Designing a nanobody against a bacterial YcfA family protein

The target is a bacterial YcfA family protein, with the sequence: MPRRKDDIEQGLRRKGFKQREGDHHYFIYWNLNGEKTAVFTKTSHTPKMRDIPDNLLGLMARQCRLNKADFLNLVDCPLSREEFERRLAQT

The starting nanobody, numbered sequentially along its chain like the target, is: EVQLLESGGGLVQAGDSLRLSCAASGRTSSLVVMGWFRQAPGKEREFVAAIWARIPDTYYADSVKGRFTISRDNAKNTVYLQMNSLKPEDTAIYYCAAIIPRRLIIVTSESSYAYWGQGTQVTVSS

Predicted starting complex, target first:
Amino acid sequence: MPRRKDDIEQGLRRKGFKQREGDHHYFIYWNLNGEKTAVFTKTSHTPKMRDIPDNLLGLMARQCRLNKADFLNLVDCPLSREEFERRLAQT
Amino acid sequence: EVQLLESGGGLVQAGDSLRLSCAASGRTSSLVVMGWFRQAPGKEREFVAAIWARIPDTYYADSVKGRFTISRDNAKNTVYLQMNSLKPEDTAIYYCAAIIPRRLIIVTSESSYAYWGQGTQVTVSS
């Protein structure tokens, strides 16, 4: 199920991802102690892609070390940043 | 697997510049971040700088911000550390290191780095 790019991006920013610009919009996770991590994802730079298709949502989720359902819960609020970070610490 | 080879170390005077190189070989497509650490005599190894392999982002220790610049040449699988305005306290063995994909990896923590070079000596005389 496609999702609005703006909503996904805003959700990422709410959960500790900081945006960087390049050939894509890059989102790099900073942990709860303010430390920069190697965890990142990205969205298309082009305004033509207003929605992120379902297969790309899956790719973004894997980049964040989550399955798609948990990624959407992270972005949509039910999965807290604290729980996300706890899961990241479990290798 | 991945091998990292540092070069460019040497003896310089305070205020001088020096450029270190780190050539990566092997399965370099798996690398996410490359970084530099340094270890002065009698001290613990400390983070210097990091660069992401696939995104235009870098990160620096406060002690080197504005003086050191990390850059990469993806065609050569090589990362560079340009060190300007060198000080005696920059004297150390400089190590190149690399992160492969893992869950939560703190860029400044040496335990996050899976591969390490042998190190290159930088000595800054006053």

All structures and all effects on binding described here are computed predictions, not measurements.

The first mutant, I106D in CDR3, ranks worse than the starting design. The nanobody's Ile106 packs against Glu35 in a target loop, whereas the mutant cannot be placed on the target with confidence. Aspartate probably gives up that packing while bringing a negative charge close to another. The start remains the working design.

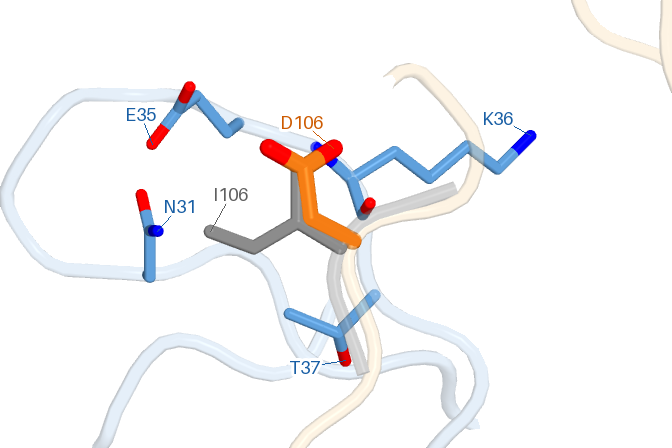
I106D, laid onto the earlier design's pose near target Asn31, Glu35, Lys36 and Thr37, with the old side chain gray, the new one orange and target residues blue. The close-ups each come from a single predicted structure, whose polar contacts are dashed; a bond that most other predictions lack is treated as absent in the text.

Combining T58Y in CDR2 with I105W in CDR3 gives a predicted gain. Tyr58 keeps the hydrogen bond from its backbone to target Lys36. Trp105 keeps isoleucine's packing and main-chain hydrogen bond with target Ala38, and also reaches Val39 and Arg65. Elsewhere, the nanobody's Trp52 gains contact with Ala38 and the Pro56 backbone bonds to Arg20, while Asp57, Arg102 and Leu104 lose contacts with target Ile28, Arg65 and Tyr29, respectively. The wider reach of Trp105 may help, but the effects of the two substitutions cannot be separated. Both enter the working design.

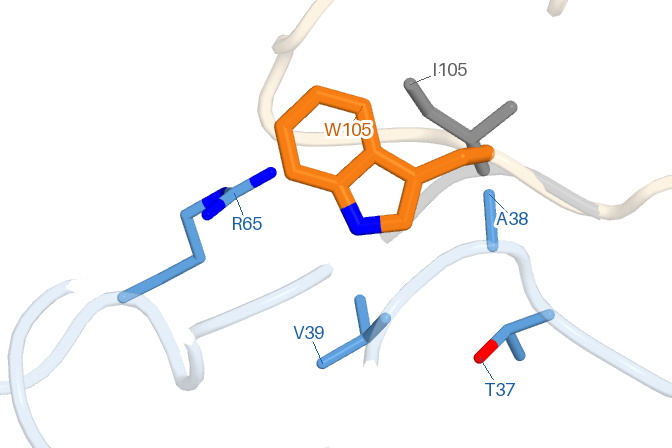
I105W beside target Thr37, Ala38, Val39 and Arg65.

The CDR2 double mutant W52H/I55V ranks far worse. In the working design, Trp52 lies against target Lys36, Ala38 and Phe40, and Ile55 against the strand residues Tyr26, Ile28 and Phe40. The mutant has no reliable binding mode. Both replacements are smaller and histidine is more polar, so they probably cover this largely hydrophobic surface less well, though either could be mainly responsible.

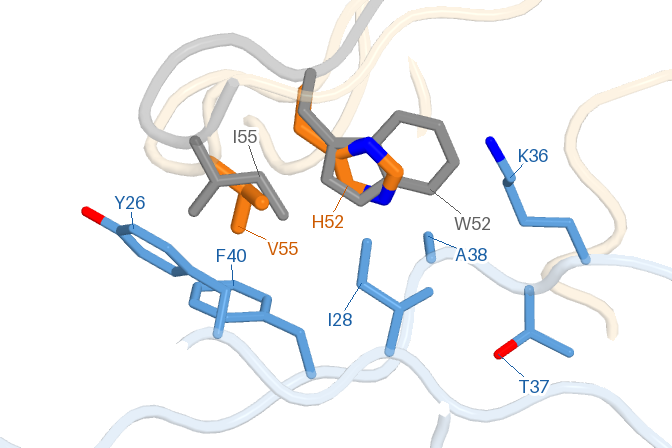
W52H and I55V with target Tyr26, Ile28, Lys36, Ala38 and Phe40.

A large predicted loss follows from D57S in CDR2 together with L104I in CDR3. Asp57 packs against target Arg20 and forms salt bridges with both Arg20 and Lys36, whereas Leu104 has no consistent contact at this stage. The mutant's position on the target is uncertain. Removal of the charge is the likelier cause, but this pair alone cannot establish that.

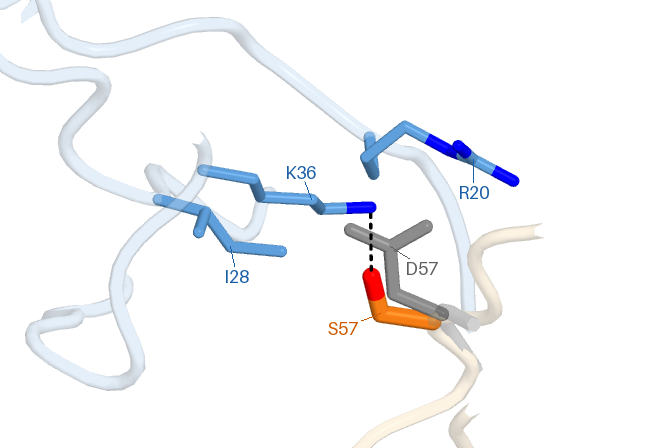
D57S near target Arg20, Ile28 and Lys36.

I99W, in CDR3, is expected to reduce affinity sharply. Ile99 rests against target Ala38, and with tryptophan in its place no convincing complex emerges. Since the nanobody's Val33, Trp52, Trp105 and Val107 also gather around that alanine, there is probably too little room for another large ring.

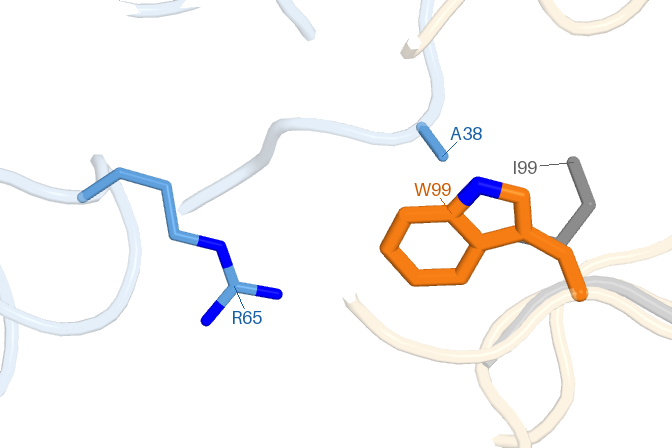
I99W near target Ala38 and Arg65.

With V33I in CDR1 and D57P in CDR2, the mutant comes out far behind in the prediction. Val33 touches target Ala38 and Asp57 pairs with Arg20 and Lys36, but the new complex is too uncertain to show what replaces these contacts. Isoleucine may crowd the alanine, while proline removes the charge and constrains the backbone. Their separate contributions are unknown.

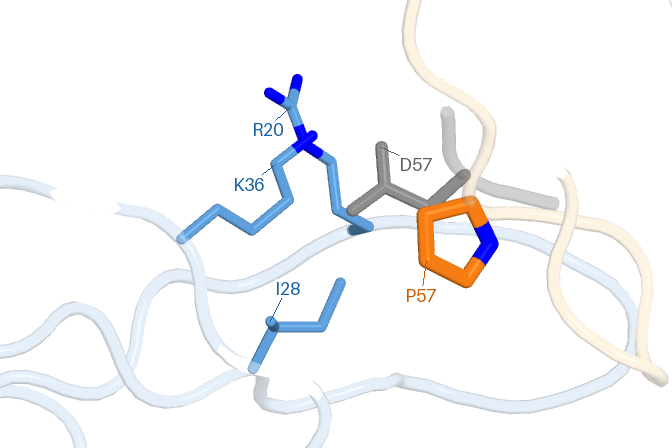
D57P near target Arg20, Ile28 and Lys36.

On its own, D57S also ranks far worse. It too leaves the nanobody without a well-defined placement, so this substitution suffices for a large loss even with Leu104 intact. Serine can form hydrogen bonds but cannot balance the positive charges of target Arg20 and Lys36. All the mutants lacking Asp57 are consistent with a need for negative charge here.

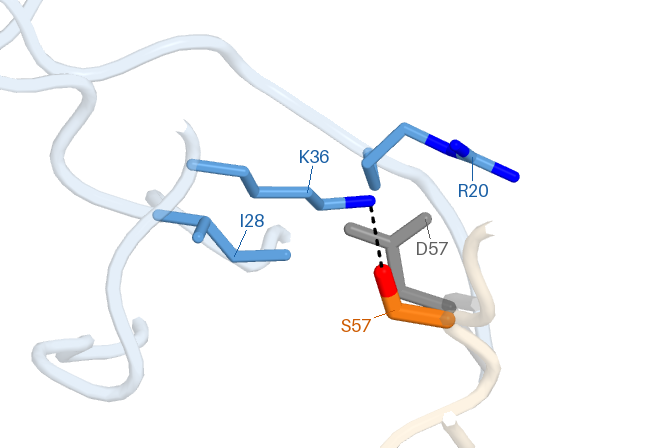
The single substitution D57S with target Arg20, Ile28 and Lys36.

Y58P in CDR2 brings a predicted loss. Both threonine and tyrosine at this position bond to target Lys36 through their backbone, while the proline mutant yields no dependable model of the complex. Proline has no amide hydrogen and restricts the main chain, which could disrupt that bond or displace the neighboring Asp57.

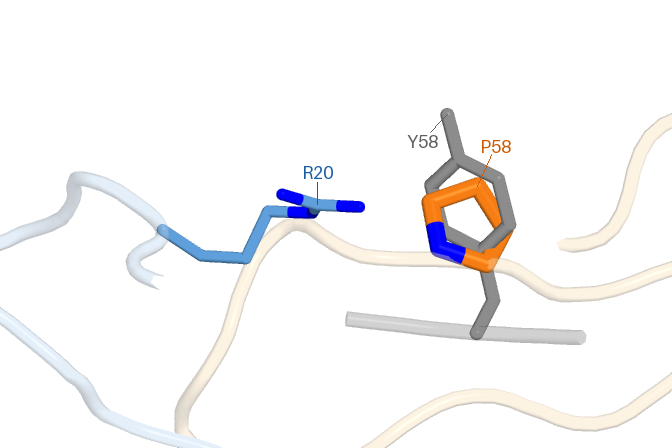
Y58P near target Arg20.

The nearby substitution P56T ranks worse. Pro56 packs against target Tyr26 and hydrogen-bonds through its backbone to Arg20, but Thr56 keeps no stable contact with the target. Here the proline ring probably both fits against the aromatic side chain and holds CDR2 in a suitable shape. The value of proline thus depends on exactly where it sits.

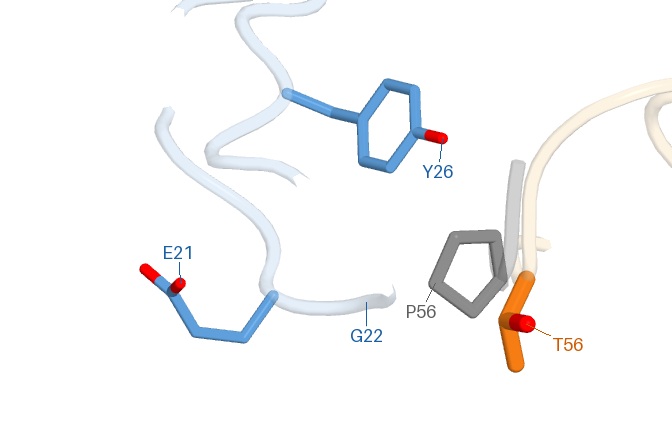
P56T beside target Glu21, Gly22 and Tyr26.

For V107Q in CDR3, the predicted loss is large. Val107 forms a main-chain hydrogen bond with target Lys36 and packs along Lys36, Thr37 and Ala38. With glutamine, the way the proteins meet is no longer clear. A compact, branched side chain probably suits this close, strand-like pairing better than a long polar one.

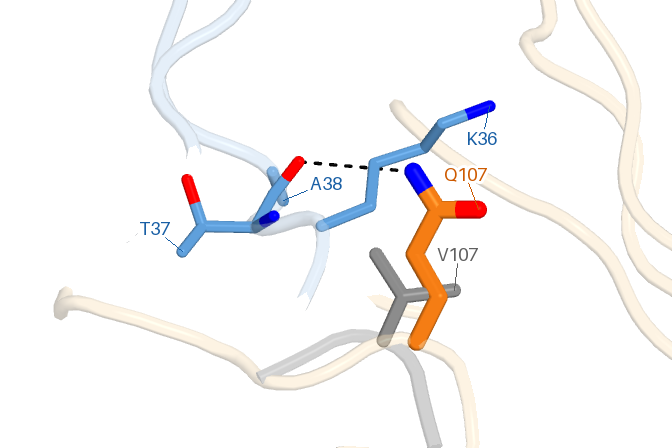
V107Q alongside target Lys36, Thr37 and Ala38.

W105M comes out ahead in the prediction. Met105 preserves the main-chain bond to target Ala38 and the packing against Ala38 and Val39, but gives up tryptophan's contact with Arg65. The nanobody's Arg102 regains its backbone bond to Arg65, and Arg103 forms a main-chain bond with target Thr91. A slimmer, flexible hydrophobic side chain may allow the adjoining part of CDR3 to settle more closely. Met105 joins Tyr58 in the working design.

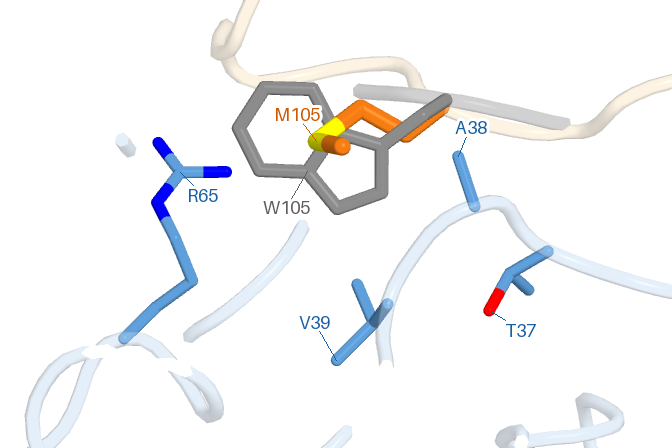
W105M beside target Thr37, Ala38, Val39 and Arg65.

S109R in CDR3 leaves the ranking essentially unchanged. Ser109 has no lasting contact, whereas Arg109 forms a salt bridge with target Glu35. Meanwhile, the main-chain bond between the nanobody's Arg103 and target Thr91 disappears. The new ion pair may be worth little, or its benefit may be offset by that loss. Ser109 stays.

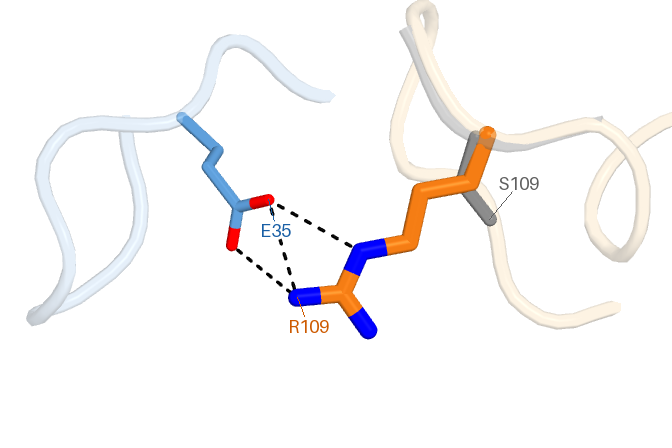
S109R near target Glu35.

R103G, also in CDR3, is expected to enhance affinity. Arg103 packs against target Thr91 and bonds to its main chain. Gly103 loses the packing but keeps the bond, and its backbone makes further hydrogen bonds to Thr91 and Arg65, while Arg102 lets go of Arg65. Glycine's flexibility may permit a better backbone fit, and removing a positive charge near target Arg65 could also help. Gly103 is carried into the working design.

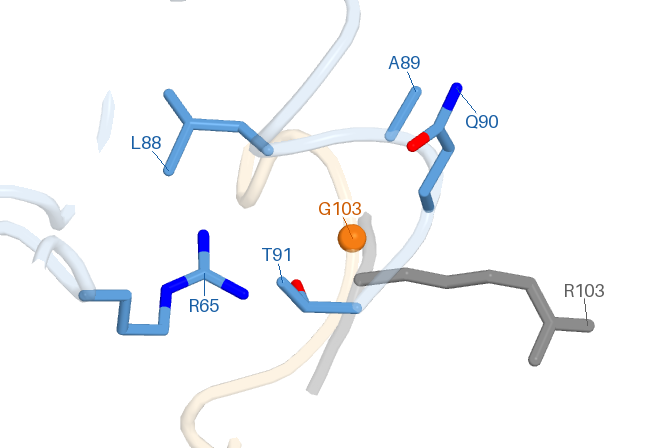
R103G with target Arg65, Leu88, Ala89, Gln90 and Thr91.

Introduced into this glycine-containing design, S109R again ranks about the same. Arg109 forms the salt bridge with target Glu35 that serine cannot, and this time no other contact is lost. The ion pair itself therefore seems to add little, perhaps because water competes for both charges. The substitution is not kept.

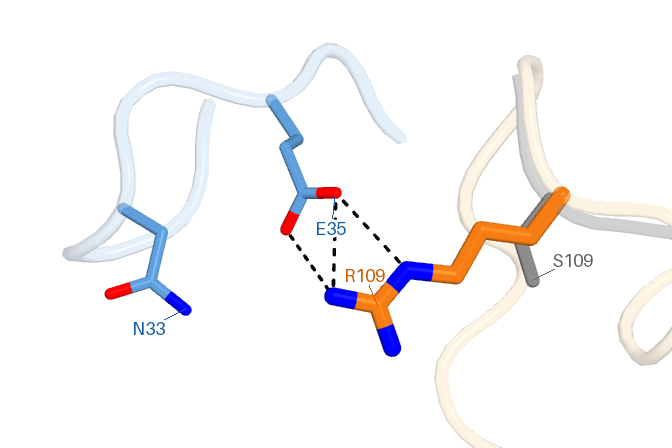
S109R near target Asn33 and Glu35.

I106T comes out level in the prediction. Thr106 packs against target Glu35 as isoleucine does and adds a hydrogen bond to Asn31. Taken with the loss for aspartate, this suggests that the position tolerates polarity in a neutral, branched side chain but is poorly suited to negative charge. The working design retains Ile106.

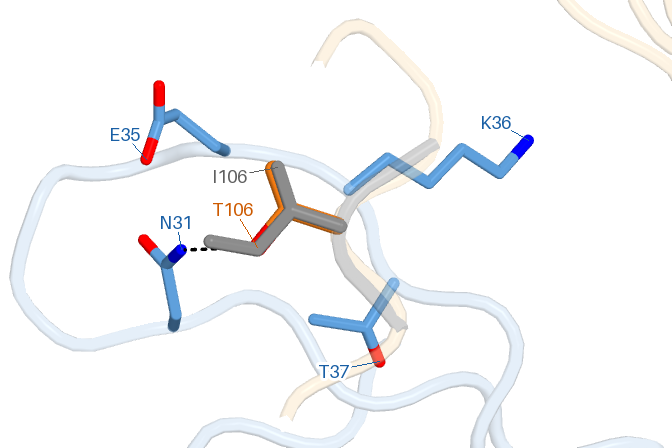
I106T near target Asn31, Glu35, Lys36 and Thr37.

The CDR2 pair W52L/Y59W is expected to reduce affinity greatly. Leu52 still touches target Ala38 and Phe40 but no longer Lys36. Trp59 keeps tyrosine's contact with Lys36 but loses the one with Trp30. The nanobody's Val33, Ile55 and Pro56 also part from target Ala38, Ile28 and Tyr26, respectively. The original aromatic residues appear to support the fit of the whole patch, although the loss cannot be assigned to either substitution alone.

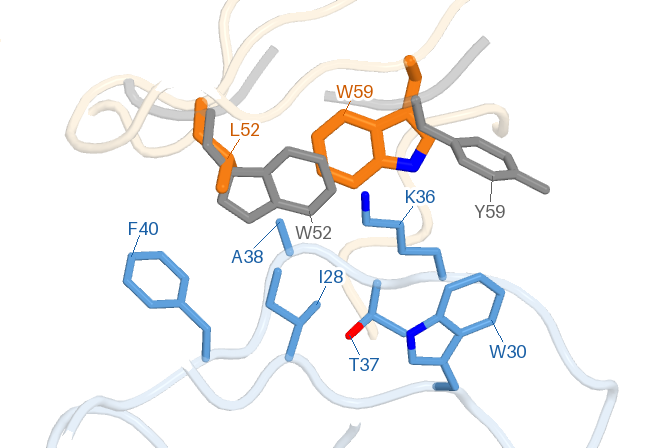
W52L and Y59W with target Ile28, Trp30, Lys36, Ala38 and Phe40.

Y58W produces no appreciable predicted change. Trp58 makes the same backbone hydrogen bond to target Lys36 as tyrosine, and neither ring has a steady packing partner on the target. Since threonine also makes this bond and proline fares worse, the backbone probably matters more here than the side chain. Tyr58 is retained.

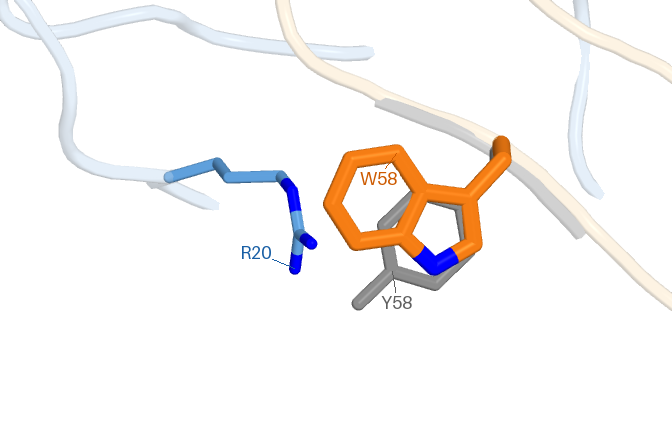
Y58W near target Arg20.

The best design overall carries T58Y, R103G and I105M, and it ranks far better than the start, with a confidently predicted interface. Its sequence is: EVQLLESGGGLVQAGDSLRLSCAASGRTSSLVVMGWFRQAPGKEREFVAAIWARIPDYYYADSVKGRFTISRDNAKNTVYLQMNSLKPEDTAIYYCAAIIPRGLMIVTSESSYAYWGQGTQVTVSS

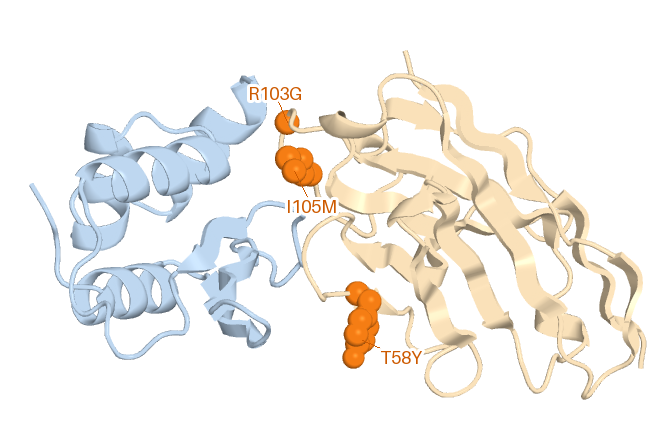
The final complex, with the target pale blue, the nanobody pale orange and the side chains that differ from the start shown as orange spheres.

Against this target, the predictions favor a nanobody that holds the loop from Lys36 to Ala38 between CDR2 and CDR3. In CDR2, they favor a negatively charged Asp57 facing target Arg20 and Lys36, Pro56 against Tyr26, and a backbone at position 58 that can bond to Lys36. Trp52, Ile55 and Tyr59 cover the surrounding hydrophobic and aromatic surface and are best kept, though they were changed only in pairs.

In CDR3, the predictions favor a flexible, hydrophobic Met105 and a compact Val107, whose main chains pair with target Ala38 and Lys36. Glycine at 103 lets the backbone bond to Arg65 and Thr91, and in the final model Leu104 packs against the target helix at Glu85, Leu88 and Ala89. Position 106 accepts isoleucine or threonine. The changes to avoid are loss of the charge at 57, loss of proline at 56, proline at 58, a bulky ring at 99, aspartate at 106 and a long polar side chain at 107. Extra polar contacts with target Asn31 or Glu35 bring no predicted advantage.